An antibody at this site on BrnT, the ribonuclease toxin of a bacterial type II toxin-antitoxin system, faces a mixed chemical problem. Acidic and basic side chains lie among aliphatic and aromatic ones, and exposed backbone offers hydrogen bonds. The binder must cover the oily surface without leaving polar groups short of partners.

The target sequence: MKNPRLSSSINLKSDRLLEIRAKSEGEPRFLLIGMISEKHWSAVVTYREERIRLISVRRSRKKEVDIYES

The starting antibody Fv: VH: EVQLQESGAELVRPGTSVKMSCKAAGYTFTKYWMGWVKQRPGHGLEWIGDIIAGNGYTNYNEKFKGKATLTADTSSSTAYMQLSSLTSEDSALYYCARHAKLLSIALDYWGQGTLVTVSA VL: DIVMTQSPASLSASVGETVTITCRASENVYSMLTWYQQKQGKSPQLLVYNAKRLAEGVPSRFSGSGSGTQFSLKINSLQPEDFGSYYCQHSASLPLTFGTGTKLEIK

HC and LC mark the binder's heavy and light chains, each numbered sequentially. Each round mutates the template, the best design so far. All structures and binding effects here are computed, and none has been tested experimentally.

## Round 1

Q: What does HC L102->G / LC Y30->G / LC S91->T do? HC L102 packs against target L12, K13, L32 and I52, LC Y30 covers target G26 to P28, and the LC S91 backbone hydrogen-bonds to target R21.

A: The variant ranks worse. Its placement is too uncertain to read contacts, but the two glycines probably remove useful packing surface.

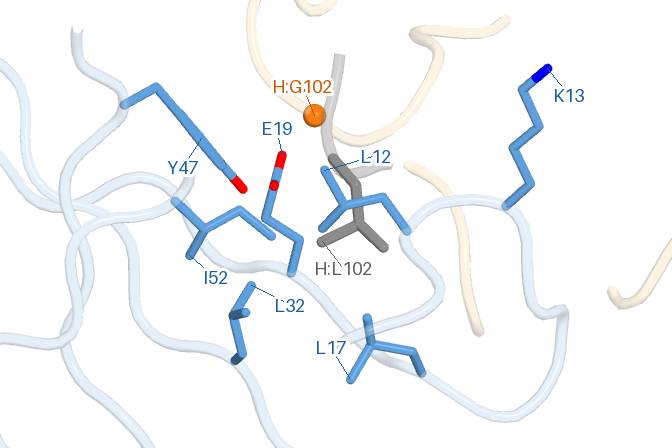
HC L102->G near target L12, L32 and I52, with the old side chain gray, the new one orange and target residues blue. The close-ups each come from a single predicted structure, whose polar contacts are dashed; a bond that most other predictions lack is treated as absent in the text.

## Round 2

Q: How does HC Y27->F / HC I52->E / LC Y30->L fare? HC Y27 has no steady target contact, HC I52 touches target L18, and LC Y30 lies along target G26 to P28.

A: It is predicted to bind far worse, with no reliable binding geometry. Placing a charge against leucine and removing the LC tyrosine ring are both plausible costs.

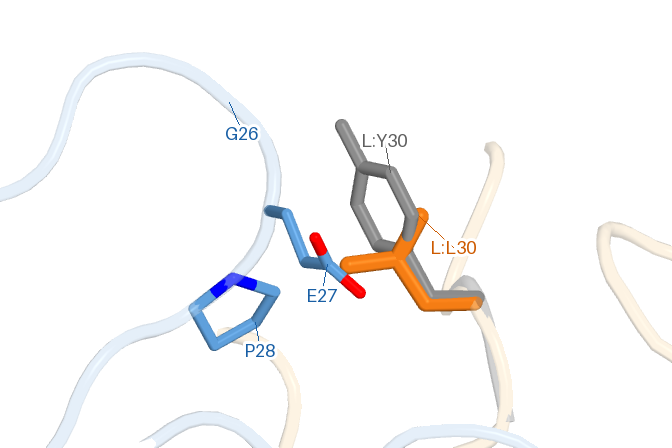
LC Y30->L beside target G26, E27 and P28, overlaid on the earlier pose.

## Round 3

Q: What follows from HC N55->K / HC K101->P / HC S104->A? HC N55 touches target S70, and HC S104 meets target Y47. HC K101 hydrogen-bonds to the backbone of target S14, D15 and L17 and packs against L17 and E19.

A: This combination ranks better and becomes the template. HC K55 reaches target D66 as well as S70, HC P101 rests on target S14, L17 and E19, and HC A104 keeps target Y47. Proline may stiffen the loop while avoiding the cost of burying a charge, though any of the three could be responsible.

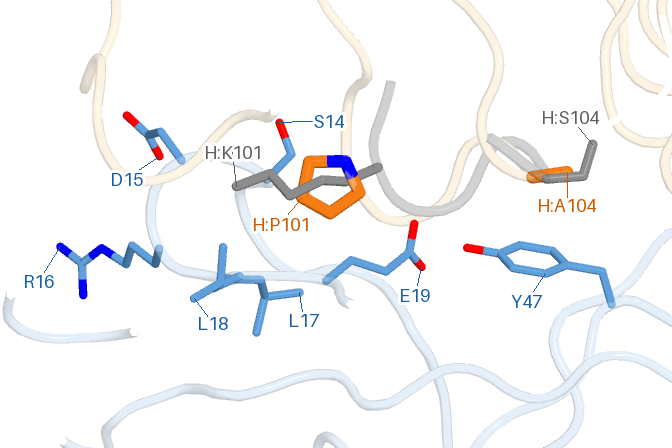
HC K101->P / HC S104->A with target S14 through E19 and Y47.

## Round 4

Q: What about LC Y30->R / LC N50->Q? LC Y30 spans target G26 to P28 and hydrogen-bonds to the E27 backbone. LC N50 contacts target Y47 and E50.

A: The pair is computed to be unfavorable. LC Q50 keeps its packing and bonds to the backbone of target E49 and R51 instead of E50. LC R30 touches only target E27, and LC M32 loses target P28, so poorer coverage of that loop may be the cost.

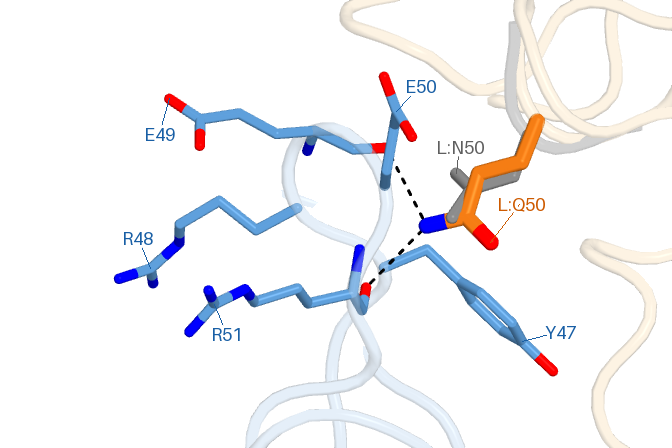
LC N50->Q beside target Y47 through R51.

## Round 5

Q: What happens with LC S31->A, where the serine hydrogen-bonds to the backbone of target Y47?

A: The ranking is essentially unchanged, and the template keeps serine. Alanine packs against target R48 instead, suggesting that the hydrogen bond is worth little or the new contact offsets it.

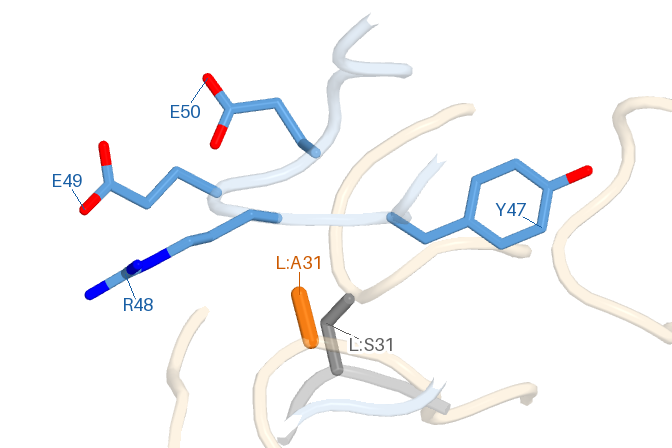
LC S31->A beside target Y47 through E50.

## Round 6

Q: How does HC P101->N / HC I105->V / LC A92->R compare? HC P101 rests on target S14, L17 and E19, HC I105 touches target F30, and the LC A92 backbone bonds to target R21.

A: It ranks far worse. HC N101 and LC R92 both add hydrogen bonds to target backbone, and HC V105 still touches target F30, while LC N50 and LC S31 lose target Y47. The new bonds may not repay the cost of stripping water from polar groups.

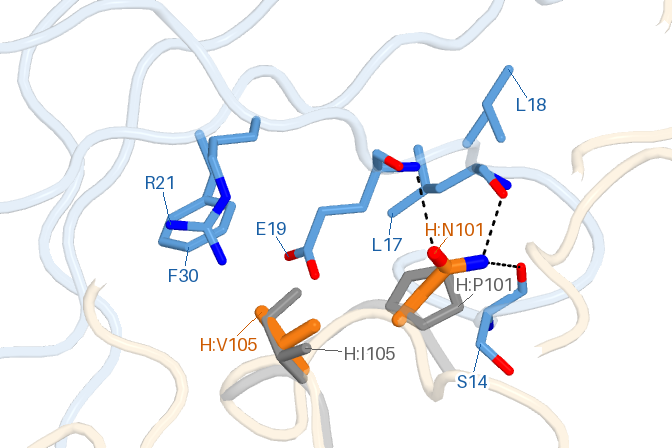
HC P101->N / HC I105->V with target S14, L17, E19 and F30.

## Round 7

Q: What comes of HC A104->V / LC K52->H / LC L94->W? HC A104 meets target Y47, LC K52 forms a salt bridge with target E50, and LC L94 leans on target R21.

A: Predicted binding is far worse, and the complex cannot be modeled with confidence. Crowding by the two larger side chains or loss of the salt bridge could be to blame.

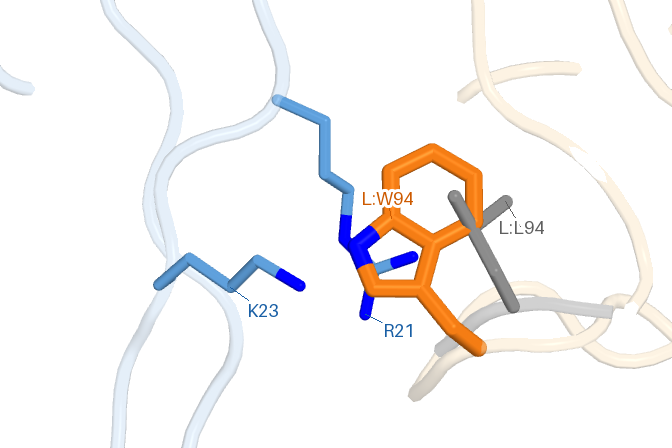
LC L94->W near target R21 and K23.

## Round 8

Q: What is the effect of HC I105->D, where the isoleucine packs against target F30?

A: The mutation is computed to be favorable and is carried forward. Aspartate keeps the F30 contact and forms a salt bridge with target R21, as HC D50 now does too. Pairing this arginine apparently outweighs both the like charge of nearby target E19 and the loss of R21's bonds to the LC S91 and A92 backbones.

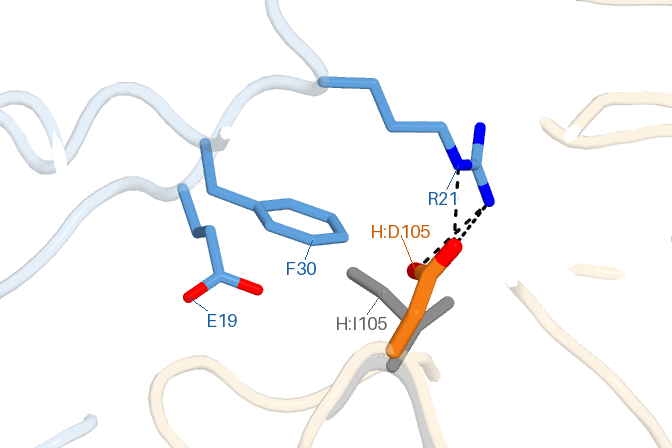
HC I105->D among target E19, R21 and F30.

## Round 9

Q: Where does HC L103->F / LC Y30->I / LC R53->Y lead? HC L103 grazes target Y47, LC Y30 covers target G26 to P28, and LC R53 bonds to the backbone of target E50.

A: The design ranks far worse and has no dependable pose. Isoleucine may cover the target loop poorly, but the other two mutations could matter as much.

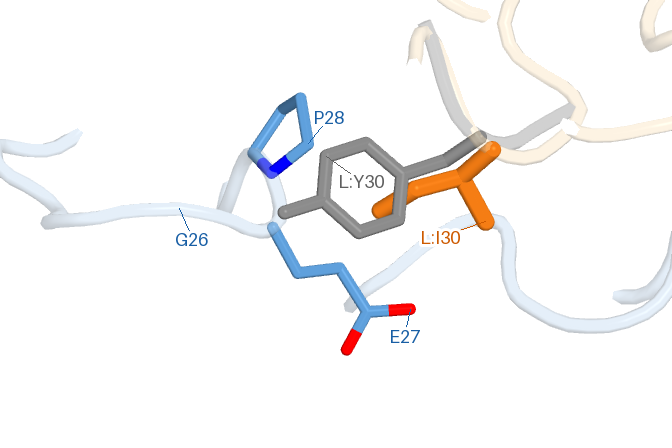
LC Y30->I beside target G26, E27 and P28, overlaid on the earlier pose.

## Round 10

Q: What results from HC Y32->H / HC W33->F? HC Y32 packs against and hydrogen-bonds to target S14 and D15, while HC W33 bonds to the backbone of target E19.

A: The pair is predicted to bind better and becomes the template. HC H32 packs against target D15, and HC F33 only brushes target E19 and I20. HC Y57 gains target I20, and LC S91 regains target R21 as HC D50 loses it. Smaller rings may let neighbors settle, but the contacts do not clearly explain the gain.

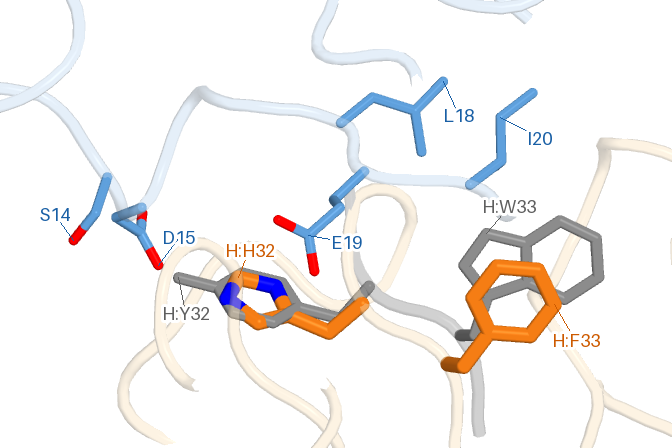
HC Y32->H / HC W33->F with target S14, D15, E19 and I20.

## Round 11

Q: How does HC Y27->F / HC A104->T turn out? HC Y27 grazes target D15, and HC A104 sits against target Y47.

A: It is computed to be strongly unfavorable. Both positions keep their contacts, but HC G54 and K55 lose hydrogen bonds to target S70 and I67, respectively. A branched side chain may fit badly at HC 104, as valine may have in round 7, although HC Y27->F also appears in another much poorer design.

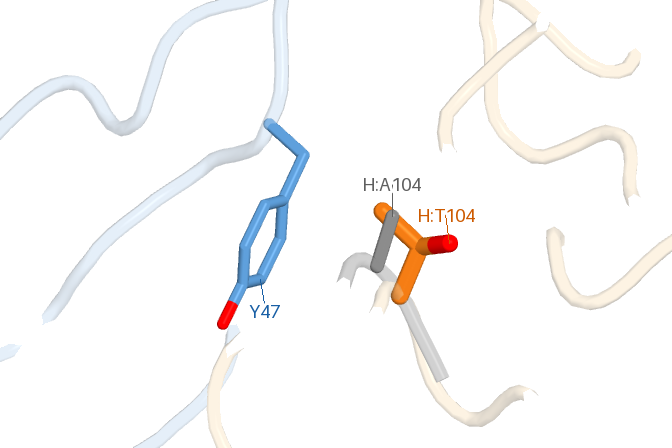
HC A104->T against target Y47.

## Round 12

Q: What does HC Y27->K / HC T30->L bring? The old residues only skim the target, at D15 and S70 respectively.

A: This variant ranks worse. HC K27 still just grazes target D15, and HC L30 makes no steady contact. HC T28 loses its hydrogen bonds to target D15 and HC H32 its packing there, suggesting a disturbed loop.

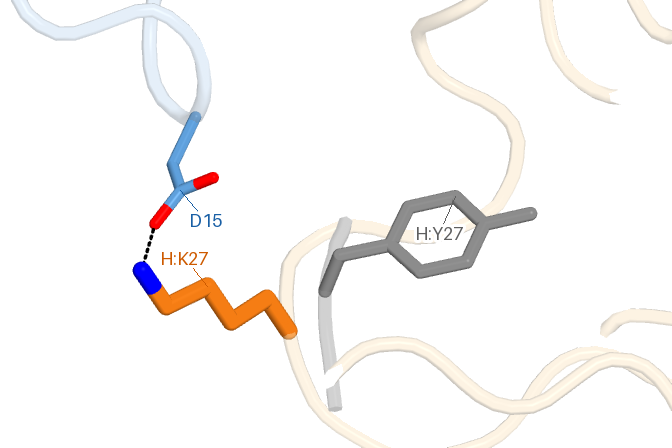
HC Y27->K near target D15.

## Round 13

Q: What about HC Y27->A alone, given the tyrosine's marginal contact with target D15?

A: It is predicted to bind worse. Alanine makes no steady contact, and HC T28 trades two hydrogen bonds to target D15 for one to its backbone. The tyrosine probably supports the loop that presents HC T28.

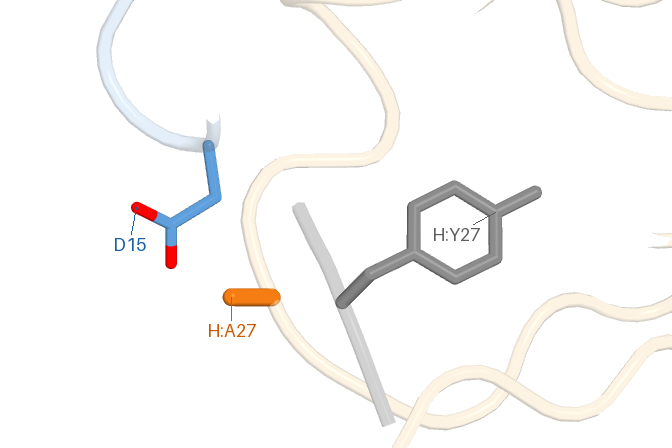
HC Y27->A near target D15.

## Round 14

Q: How does HC K31->E / LC S91->E perform? HC K31 packs against target Y68 and bonds to its backbone, while the LC S91 backbone bonds to target R21.

A: It ranks far worse, with no trustworthy pose. Glutamate cannot replace lysine as a donor to a backbone carbonyl, and added negative charge may suit this acid-rich site poorly.

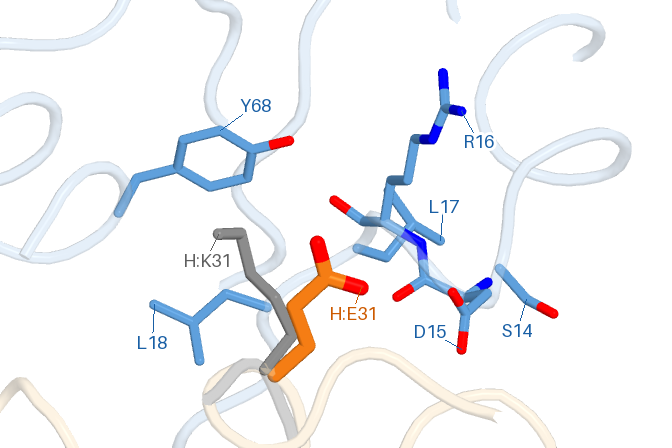
HC K31->E near target D15 and Y68, overlaid on the earlier pose.

## Round 15

Q: What happens with HC P101->G / HC L102->N? HC P101 rests on target L17 and E19. HC L102 nestles among target I10, L17, L32 and I52, its backbone bonding to E19 and Y47.

A: The pair is predicted to bind far worse. The pose shifts, HC G101 hardly reaches the target, and HC N102 retains only the bond to target E19. A polar amide probably suits this oily pocket poorly, and glycine may loosen the loop.

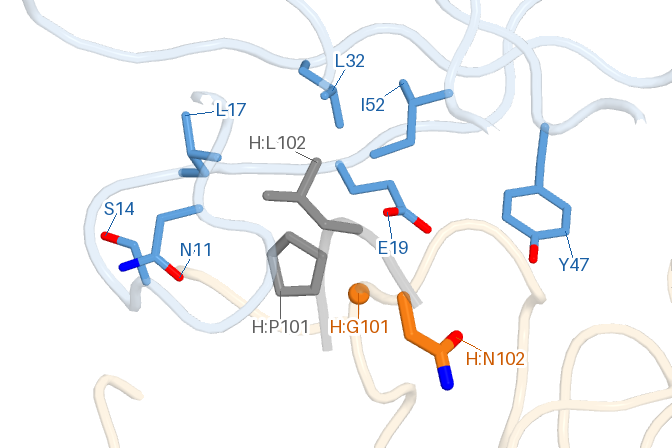
HC P101->G / HC L102->N with target L17, E19, L32, Y47 and I52.

## What the target wants

The best design comes from round 10 and carries HC Y32->H / W33->F / N55->K / K101->P / S104->A / I105->D, with LC unchanged. It ranks far better than the start, and its interface is modeled with confidence.

Its sequence: VH: EVQLQESGAELVRPGTSVKMSCKAAGYTFTKHFMGWVKQRPGHGLEWIGDIIAGKGYTNYNEKFKGKATLTADTSSSTAYMQLSSLTSEDSALYYCARHAPLLADALDYWGQGTLVTVSA VL: DIVMTQSPASLSASVGETVTITCRASENVYSMLTWYQQKQGKSPQLLVYNAKRLAEGVPSRFSGSGSGTQFSLKINSLQPEDFGSYYCQHSASLPLTFGTGTKLEIK

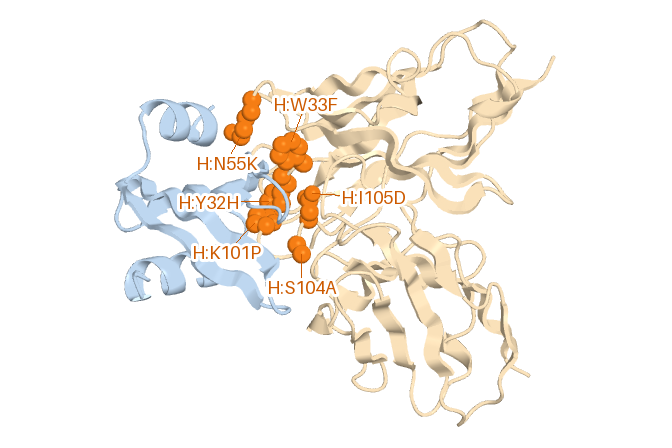
The final complex, with the target pale blue, the binder pale orange and mutated side chains as orange spheres.

The predictions favor an interface centered on the third HC loop: proline at 101 against target L17 and E19, leucine at 102 in the hydrophobic pocket, a small residue at 104 against target Y47, and aspartate at 105 pairing with target R21. Of these, only the aspartate's benefit is isolated.

Around that center, they favor lysines at HC 31 and 55 for the backbone of the target's C-terminal end, smaller rings at HC 32 and 33, and tyrosine at HC 27, probably to hold HC T28 against target D15. LC Y30 covers target G26 to P28, and every design replacing it ranks worse, though always alongside other mutations.

With that same caveat, the predictions argue against glycine or asparagine at HC 101 and 102, branching at HC 104, and acids at HC 31, HC 52 or LC 91. Extra hydrogen bonds alone do not ensure better predicted binding.